User: How can a nanobody grip a helical surface where exposed leucines lie among acidic side chains? It has to cover the hydrophobic patch while leaving the carboxylates water or polar partners. The target is a tetratricopeptide repeat protein from Bacillales, possibly one domain of it.

Target sequence: MSVDQNLLGKVLEKEGKIDEAILLYEENVEKGFDGSFPYDRLSIIYRKQGKFADEIRILEKAISVFEKVNKQRPDRDPKLHQYKKRLEKAKKLME

Starting nanobody: QVQLVESGGGLVQPGRSLRLSCAASGYTISDKIAAWYRQAPGKQRELVASIFSDGLTRYADSVKGRFTISRDNGKNTVYLQMNSLKPEDTAVYYCNVGPGRYWGQGTQVTVSS

Folding the sequences together gives this model.
Amino acid sequence: MSVDQNLLGKVLEKEGKIDEAILLYEENVEKGFDGSFPYDRLSIIYRKQGKFADEIRILEKAISVFEKVNKQRPDRDPKLHQYKKRLEKAKKLME
Amino acid sequence: QVQLVESGGGLVQPGRSLRLSCAASGYTISDKIAAWYRQAPGKQRELVASIFSDGLTRYADSVKGRFTISRDNGKNTVYLQMNSLKPEDTAVYYCNVGPGRYWGQGTQVTVSS
């Protein structure tokens, strides 16, 4: 279950198994998980690793997903704003 | 029952090549991220290469330009072509397909002069 994979990813991060956690979150992202967790975690991890192209990819996917979620969902608009702001910063860092 | 079986390891001299295979049974790999990890004695398991369902590939810096991950969805199999092998590549290699659930038992690669 995709929520269980997010929880396992968090445990793996705590254990220092960052590469394994990344792939768990990436699987959820590939499937278009409609919650913020894998996008939030991956964007933070990739930023910390200096992998800005990967951060940009994740943020663009997050924006695409959240533009399609129910318009009345309470976290939709706040997360879209956050992701768009972070995306612009990430693009500038890659320049 | 889900199984991942790694094969293709062995003892080789530096500069030689090996091709690892990971045959999956009990589920389909075509829509999953596949990866190769390795673990040398006394070290943590590290990601070597990954391939996304859309064909995007990623590599550890230590193997870029030498290793190639691929998959054949028709054979339900993931491959790792390892060229220009170095003693530092000595490890047990594991494949992982799907979100952290299924691991093979590993195949030993030993690079020694």
């Amino acid at each position: 279950m995709s929520v269980d994979q997010n929880l396992l990813g968090k445990v793996l991060e705590k254990e220092g198994k960052i590469d394994e956690a990344i792939l768990l979150y990436e699987e959820n992202v590939e499937k278009g998980f409609d919650g913020s967790f894998p996008y939030d975690r991956l964007s933070i991890i990739y930023r910390k690793q200096g992998k800005f192209a990967d951060e940009i990819r994740i943020l663009e996917k997050a924006i695409s997903v959240f533009e399609k979620v129910n318009k009345q969902r309470p976290d939709r608009d706040p997360k879209l704003h956050q992701y768009k702001k972070r995306l612009e910063k990430a693009k500038k860092l890659m320049e | 029952q889900v199984q991942l079986v790694e094969s293709g390891g062995g003892l080789v001299q530096p500069g030689r090549s090996l091709r690892l295979s990971c045959a999956a049974s009990g589920y389909t790999i075509s829509d999953k991220i596949a990866a190769w990890y390795r673990q040398a004695p006394g070290k943590q398991r590290e990601l070597v290469a990954s391939i996304f369902s859309d064909g995007l590939t990623r590599y550890a810096d230590s193997v870029k330009g030498r290793f190639t991950i691929s998959r054949d969805n028709g054979k339900n199999t993931v491959y790792l072509q390892m060229n220009s092998l170095k003693p530092e590549d000595t490890a047990v290699y594991y494949c992982n397909v799907g979100p952290g659930r299924y691991w093979g038992q590993g195949t030993q690669v030993t690079v020694s002069s």

Expert: Every structure and outcome here is computed, and none of these binders has been made or measured. Numbering is sequential along each chain, without an antibody scheme. At the start, binder Ile33, Tyr37, Leu47 and Ser50 surround target Leu23, which is flanked by Asp19, Glu20, Glu26, Glu27 and Glu30. Substituted residues always belong to the binder, and their contact partners to the target. The best design so far is the incumbent.

User: What happens with leucine in place of Ser53, phenylalanine in place of Arg58 and arginine in place of Pro99?

Expert: Ser53 hydrogen-bonds to target Glu30, Arg58 forms a salt bridge with target Asp54, and Pro99 rests against Glu27. The design ranks far lower than the start. No reliable pose emerges, so blaming the removal of two carboxylate partners is only an inference.

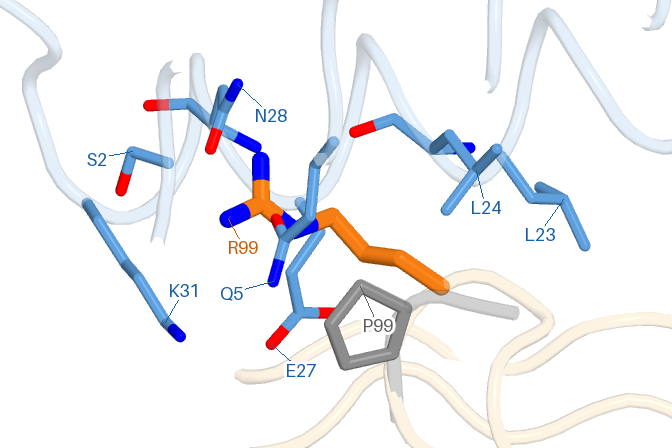
Arginine (new, orange) in place of Pro99 (old, gray), with target residues in blue, including Leu24, Glu27 and Lys31. Each close-up shows one of several predicted models, with close polar atoms joined by dashes; some don't hold up in repeat predictions, and the text doesn't count them.

User: What about leucine in place of Phe52, serine in place of binder Asp54 and threonine in place of Leu56?

Expert: Phe52 lies against target Glu26 and Glu30, binder Asp54 sits near Glu30, and Leu56 grazes Arg57. Predicted binding is stronger, making this the incumbent. The pose shifts: Leu52 touches both glutamates, Ser54 and Thr56 hydrogen-bond to Glu30, and binder Ser53 switches to Glu27. Trading a repelling charge for hydroxyl donors probably helps.

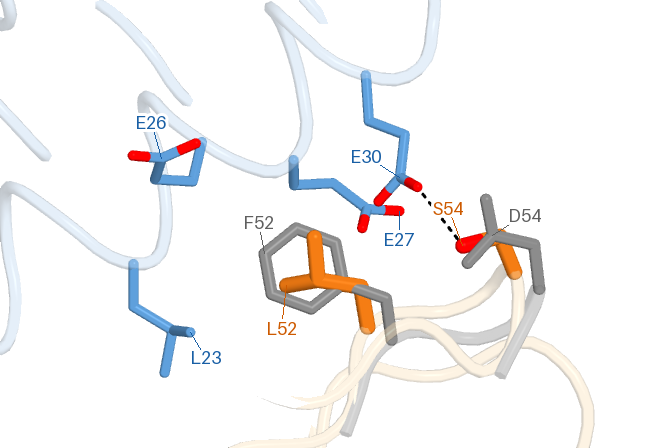
Leucine in place of Phe52 and serine in place of binder Asp54, beside target Glu26 and Glu30.

User: And methionine in place of Ile33, with phenylalanine in place of both Leu52 and Arg58?

Expert: Ile33 touches target Glu27, Leu52 meets Glu26 and Glu30, and Arg58 bonds to target Tyr46 and Asp54. This ranks far below the incumbent and has no dependable pose. One possible cost is that phenylalanine cannot reproduce arginine's polar bonds.

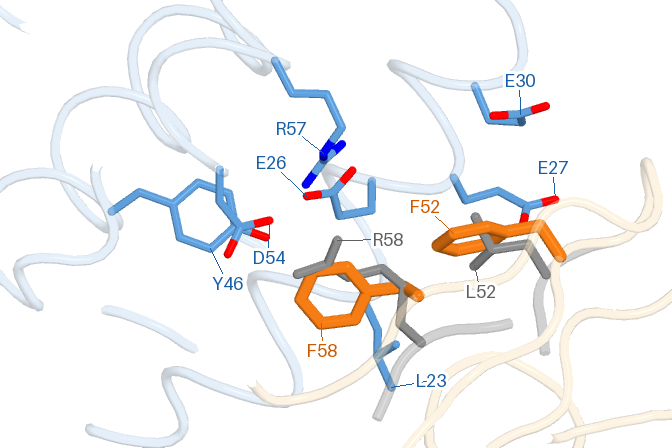
Phenylalanine in place of Leu52 and Arg58, near target Glu26, Tyr46 and Asp54.

User: How does the design with isoleucine in place of Leu52, lysine in place of Ser54 and tyrosine in place of Thr56 fare?

Expert: All three old residues contact target Glu30, the serine and threonine through hydrogen bonds. Predicted binding is much weaker. The placement is uncertain, but larger side chains may not fit where the small hydroxyls do, even with lysine's complementary charge.

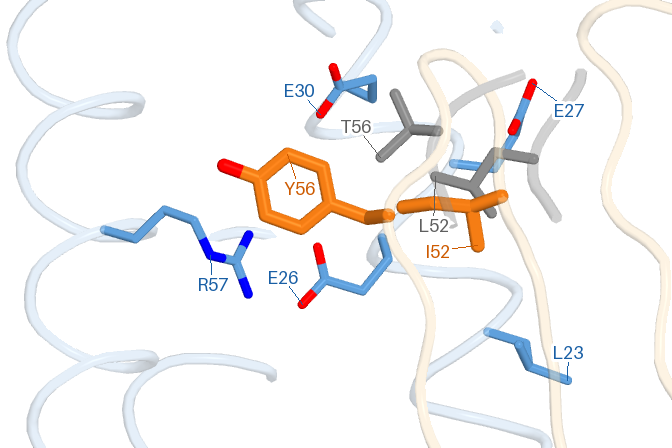
Isoleucine in place of Leu52 and tyrosine in place of Thr56, near target Glu26, Glu30 and Arg57.

User: What comes of glycine in place of Ser50 and leucine in place of Gly100?

Expert: Ser50 sits against target Leu23, while Gly100 has no lasting contact. The design ranks higher and becomes the incumbent. Leu100 reaches target Leu8 and Leu12, and Gly50 only brushes Leu23, which binder Leu52 now touches. Binder Tyr37 gains a hydrogen bond to Glu20, although the salt bridges from binder Arg45 to Glu20 and from Arg58 to target Asp54 disappear. Added hydrophobic contact plausibly outweighs those losses.

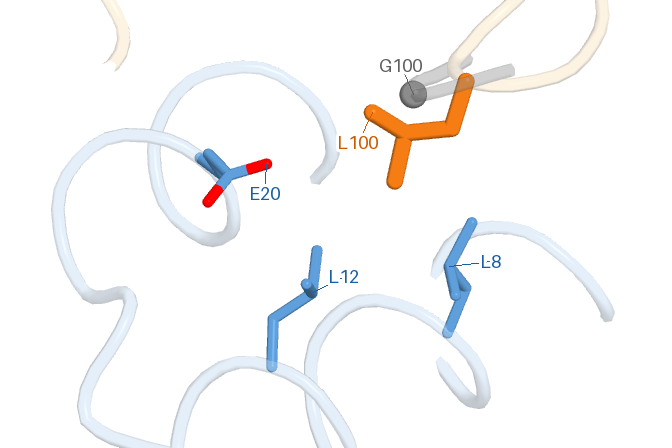
Leucine in place of Gly100, with target Leu8, Leu12 and Glu20.

User: What about leucine in place of both Ile33 and Ser53, with aspartate in place of Ala35?

Expert: Ile33 covers target Leu23, Leu24 and Glu27, Ala35 skims Leu23, and Ser53 hydrogen-bonds to Glu27. The result ranks far lower, without a trustworthy pose. A new carboxylate beside a leucine on an already acidic surface is a reasonable suspect.

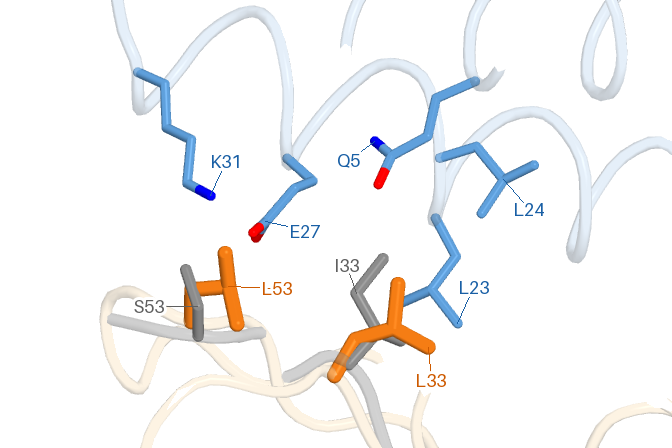
Leucine in place of Ile33 and Ser53, near target Leu23, Leu24 and Glu27.

User: And glutamine in place of Leu52, leucine in place of Ser54 and tyrosine in place of Arg58?

Expert: Leu52 spans target Leu23 and nearby glutamates, Ser54 bonds to Glu30, and Arg58 now pairs with Glu26 and bonds to Tyr46. Binding is predicted to be far weaker. Gln52 hydrogen-bonds to the Leu23 backbone, Leu54 merely leans on Glu30, and Tyr58 bonds to Asp19. These new bonds apparently cannot compensate for those lost.

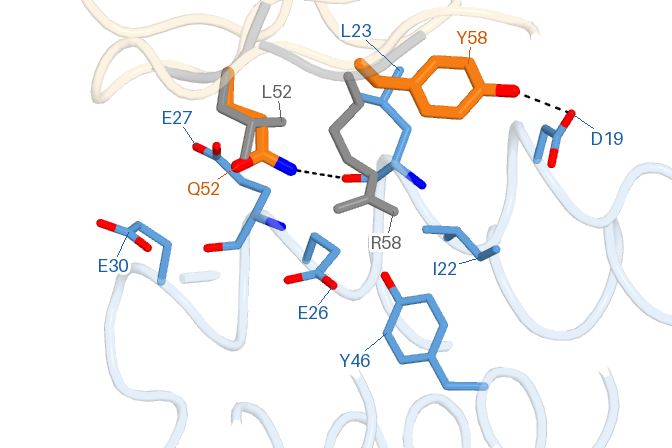
Glutamine in place of Leu52 and tyrosine in place of Arg58, with target Asp19, Leu23 and Glu26.

User: What follows from methionine in place of Ile33, tryptophan in place of Arg58 and asparagine in place of Leu100?

Expert: Ile33 meets target Leu23, Leu24 and Glu27, Arg58 engages Glu26 and Tyr46, and Leu100 touches Leu8 and Leu12. This design ranks much lower. Met33 keeps the same neighbors, Trp58 lies on Asp19 and Leu23 without polar bonds, and Asn100 finds no stable partner. The losses at 58 and 100 likely outweigh a new salt bridge from binder Arg101 to Glu20.

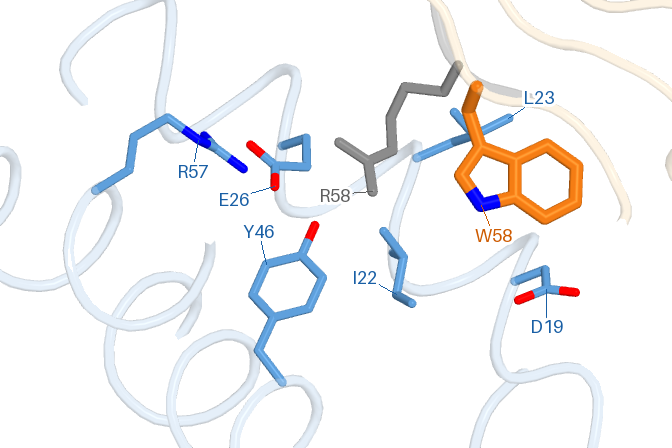
Tryptophan in place of Arg58, near target Asp19, Leu23, Glu26 and Tyr46.

User: How about arginine in place of Ser53, isoleucine in place of Gly98 and alanine in place of Pro99?

Expert: Ser53 bonds to target Glu27, Gly98 has no regular partner, and Pro99 touches Gln5 and Leu24. With stronger predicted binding, this takes over as incumbent. Arg53 forms a salt bridge with Glu27 and a hydrogen bond to Gln5, despite nearby target Lys31. Ile98 covers Glu20, Leu23 and Leu24, and Arg58 regains target Asp54. Ala99 touches Leu8, while Leu100 loses both its leucine contacts. Charge pairing and fuller packing may both contribute.

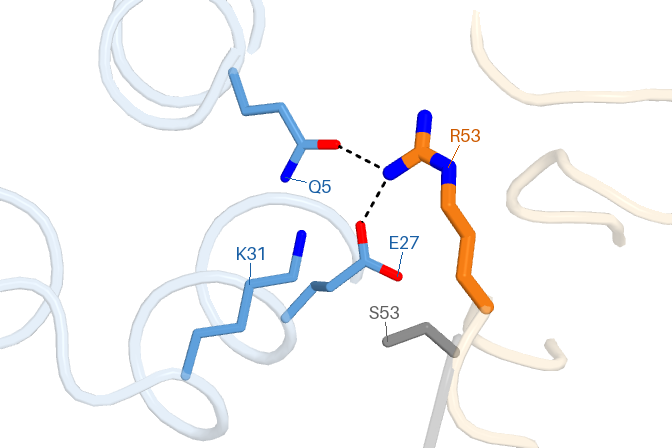
Arginine in place of Ser53, with target Gln5, Glu27 and Lys31.

User: What happens with lysine in place of Leu52, tyrosine in place of Arg53 and histidine in place of Ser54?

Expert: Leu52 covers target Leu23, Glu26 and Glu27, Arg53 pairs with Glu27, and Ser54 bonds to Glu30. The design ranks far lower and settles into no clear pose. Disturbing hydrophobic cover and glutamate pairing together may be too much for this loop.

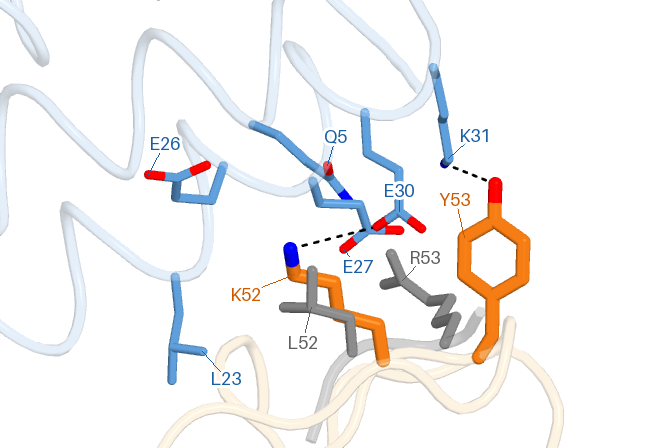
Lysine in place of Leu52 and tyrosine in place of Arg53, near target Leu23, Glu27 and Glu30.

User: And proline in place of both Ile33 and Gly50, with glutamine in place of Arg58?

Expert: Ile33 lies over target Leu23 and Leu24, Gly50 grazes Leu23, and Arg58 bridges target Glu26 and Asp54. Predicted binding is far weaker, and no credible pose is available. Proline restricts the backbone and removes its amide hydrogen, so it might distort the nanobody's strands.

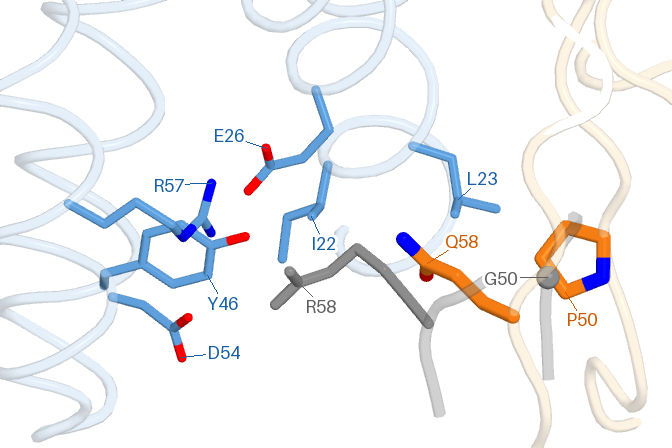
Glutamine in place of Arg58 and proline in place of Gly50, near target Leu23, Glu26 and Asp54.

User: What about tyrosine in place of Ser54 and asparagine in place of Arg58?

Expert: Ser54 bonds to target Glu30, and Arg58 to target Glu26, Tyr46 and Asp54. The incumbent ranks far higher than this design. Tyr54 rests against Lys31 and Asn58 keeps only Leu23. Asparagine is neutral and probably too short to sustain arginine's network, and the serine's bond is gone too.

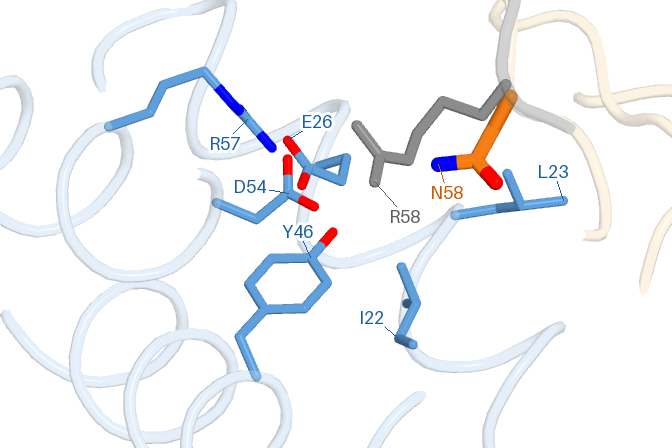
Asparagine in place of Arg58, with target Leu23, Glu26, Tyr46 and Asp54.

User: How do serine in place of Ile33, threonine in place of Leu52 and isoleucine in place of Arg53 do?

Expert: Ile33 and Leu52 both cover target Leu23, and Arg53 engages Glu27 and Gln5. Modelled binding is much weaker. Ser33 hydrogen-bonds to Glu27 and Thr52 to Glu30, but neither reaches Leu23. Ile53 keeps the backbone bond to Glu27 without the salt bridge. Extra hydroxyls seem a poor trade for leucine cover and charge pairing.

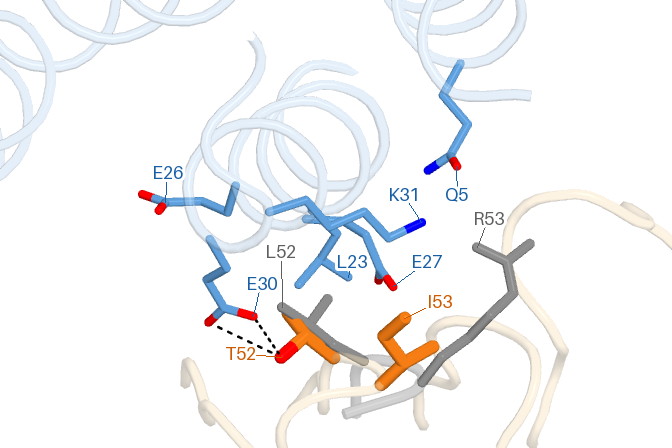
Threonine in place of Leu52 and isoleucine in place of Arg53, near target Leu23, Glu27 and Glu30.

User: And isoleucine in place of Leu52, valine in place of Ser54 and leucine in place of Arg58?

Expert: Leu52 touches target Leu23, Glu26 and Glu27, while Ser54 and Arg58 bond to target carboxylates. This ranks far lower. Ile52 trades Glu26 for Glu30, Val54 abuts Glu30, and Leu58 meets Ile22 and Leu23. Hydrocarbon beside Glu30 probably displaces water without replacing its hydrogen bonds, and arginine's salt bridges are lost.

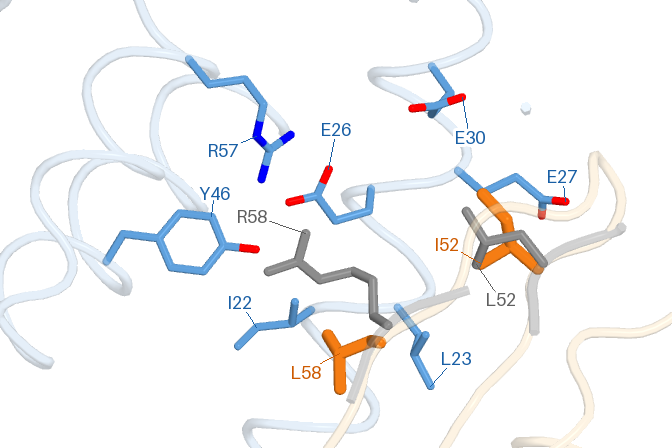
Leucine in place of Arg58 and isoleucine in place of Leu52, with target Ile22, Leu23 and Glu30.

User: What does glutamine in place of both Ile33 and Leu52 do?

Expert: Both old side chains press against target Leu23 and Glu27. Predicted binding becomes much weaker. Gln33 touches Leu24 and bonds to Glu27, Gln52 bonds to the Leu23 backbone, and binder Arg58 loses target Asp54. Neither glutamine packs against Leu23, which suggests that this leucine needs nonpolar neighbors.

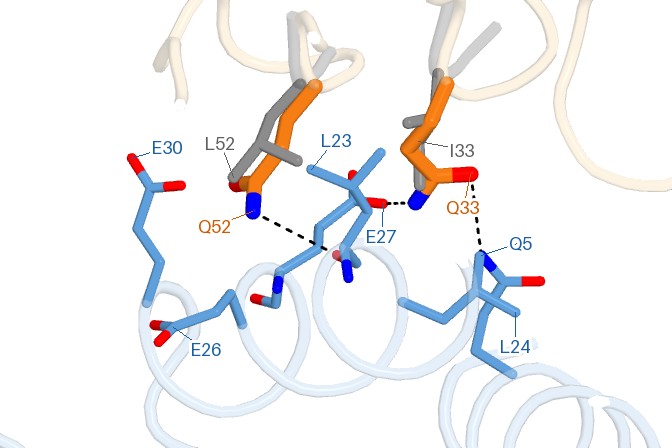
Glutamine in place of Ile33 and Leu52, around target Leu23, Leu24 and Glu27.

User: What about lysine in place of Arg53, aspartate in place of Ser54 and serine in place of Arg58?

Expert: The arginines pair with target Glu27, Glu26 and Asp54, and Ser54 bonds to Glu30. The design falls far lower in rank, with its pose unresolved. Lysine conserves one positive charge, but losing the other and adding an acid near Glu30 presumably suits this surface badly.

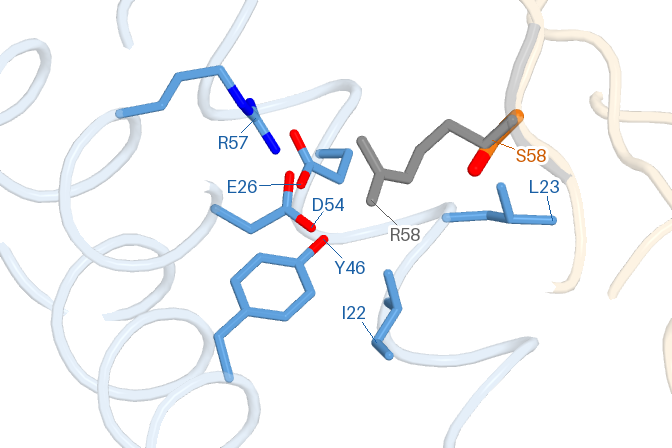
Serine in place of Arg58, near target Glu26, Tyr46 and Asp54.

User: And serine in place of Gly50, alanine in place of Arg53 and isoleucine in place of Arg58?

Expert: Gly50 hardly reaches target Leu23, while the arginines bridge to target Glu27, Glu26 and Asp54. Much weaker binding is predicted. Ser50 touches Leu23 again, Ala53 retains only the backbone bond to Glu27, and Ile58 lies on Leu23 and Glu26. Binder Asp61 also loses target Lys51, so missing salt bridges are the likely cost.

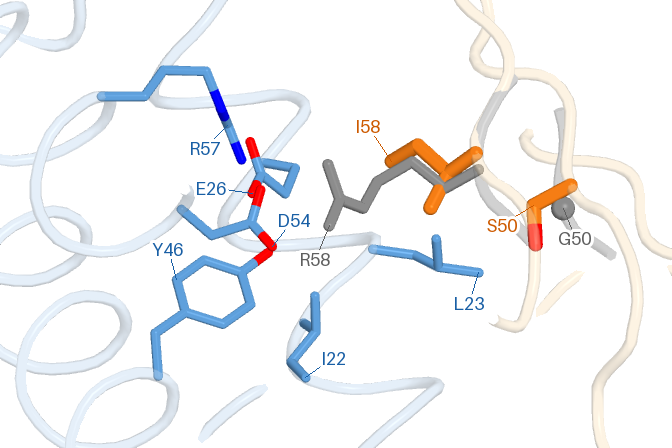
Isoleucine in place of Arg58 and serine in place of Gly50, with target Leu23 and Glu26.

User: What comes of phenylalanine in place of Leu52, lysine in place of Ser54 and glycine in place of Ile98?

Expert: Leu52 and Ile98 share target Leu23, and Ser54 bonds to Glu30. It ranks much lower, with no pose firm enough to explain why. Phe52 and Gly98 both occur in the starting complex, so neither rules out a modelled interface in itself.

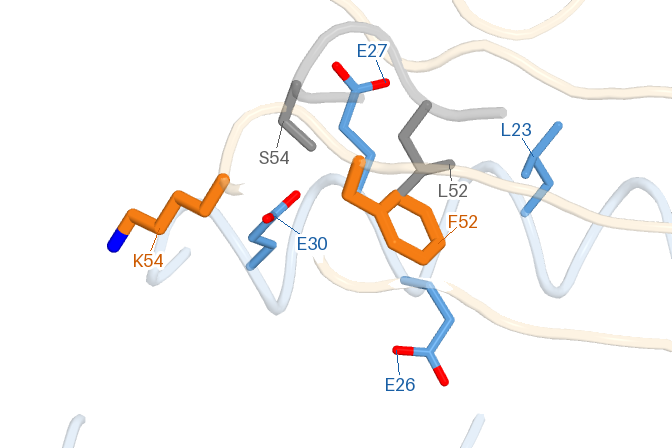
Phenylalanine in place of Leu52 and lysine in place of Ser54, near target Leu23, Glu26 and Glu30.

User: How about isoleucine in place of Thr56 and glycine in place of Ile98?

Expert: Thr56 hydrogen-bonds to target Glu30, and Ile98 covers Glu20, Leu23 and Leu24. Predicted binding is far weaker. Ile56 only brushes Arg57, and Gly98 makes no consistent contact. The pose shifts, with binder Arg53 losing its bond to Gln5 and its backbone bond to Glu27. The hydroxyl, the hydrophobic bulk or both may help hold the nanobody in position.

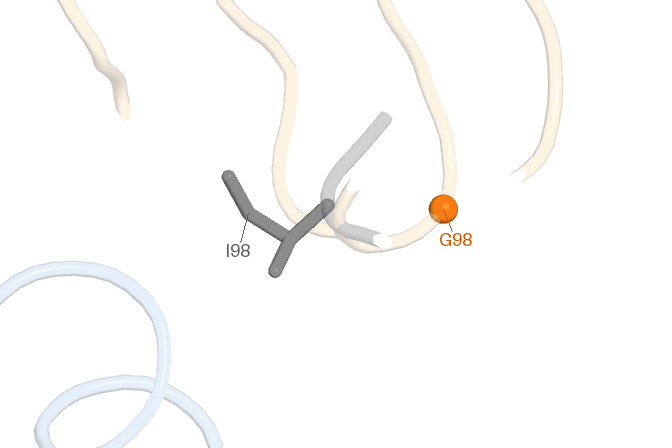
Glycine in place of Ile98, with no target residue close enough to be drawn.

User: Which design is best overall?

Expert: It is the incumbent carrying Gly50, Leu52, Arg53, Ser54, Thr56, Ile98, Ala99 and Leu100. It ranks far higher than the start, and its interface is predicted with confidence.

Final nanobody: QVQLVESGGGLVQPGRSLRLSCAASGYTISDKIAAWYRQAPGKQRELVAGILRSGTTRYADSVKGRFTISRDNGKNTVYLQMNSLKPEDTAVYYCNVIALRYWGQGTQVTVSS

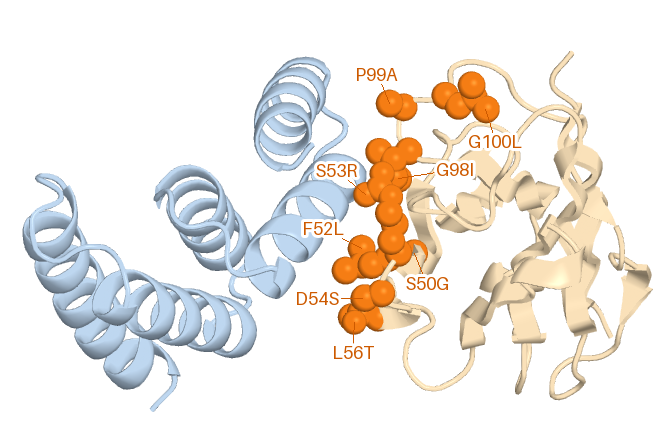
The whole final complex, target pale blue and binder pale orange, with side chains that differ from the start as orange spheres.

User: What does this target want from a binder?

Expert: The predictions favor a hydrophobic center with a polar rim, although substitutions always come in groups, so individual roles are inferred. In the center, aliphatic side chains at binder positions 33, 52 and 98 together cover target Leu23 and Leu24. Framework Tyr37 and Leu47 extend the interface to target Glu20 and Asp19, and binder Ala99 reaches Leu8.

On the rim, they favor arginine at 53 for target Glu27 and Gln5, arginine at 58 for target Glu26, Tyr46 and Asp54, and small hydroxyl side chains at 54 and 56 for Glu30. Binder Asp61 adds a salt bridge to target Lys51.

They disfavor polar replacements at 33 and 52, acidic or bulky residues at 54, and designs that empty position 98 again. Every design that gives up Ile33 or Arg58 ranks far lower, so the predictions favor keeping both.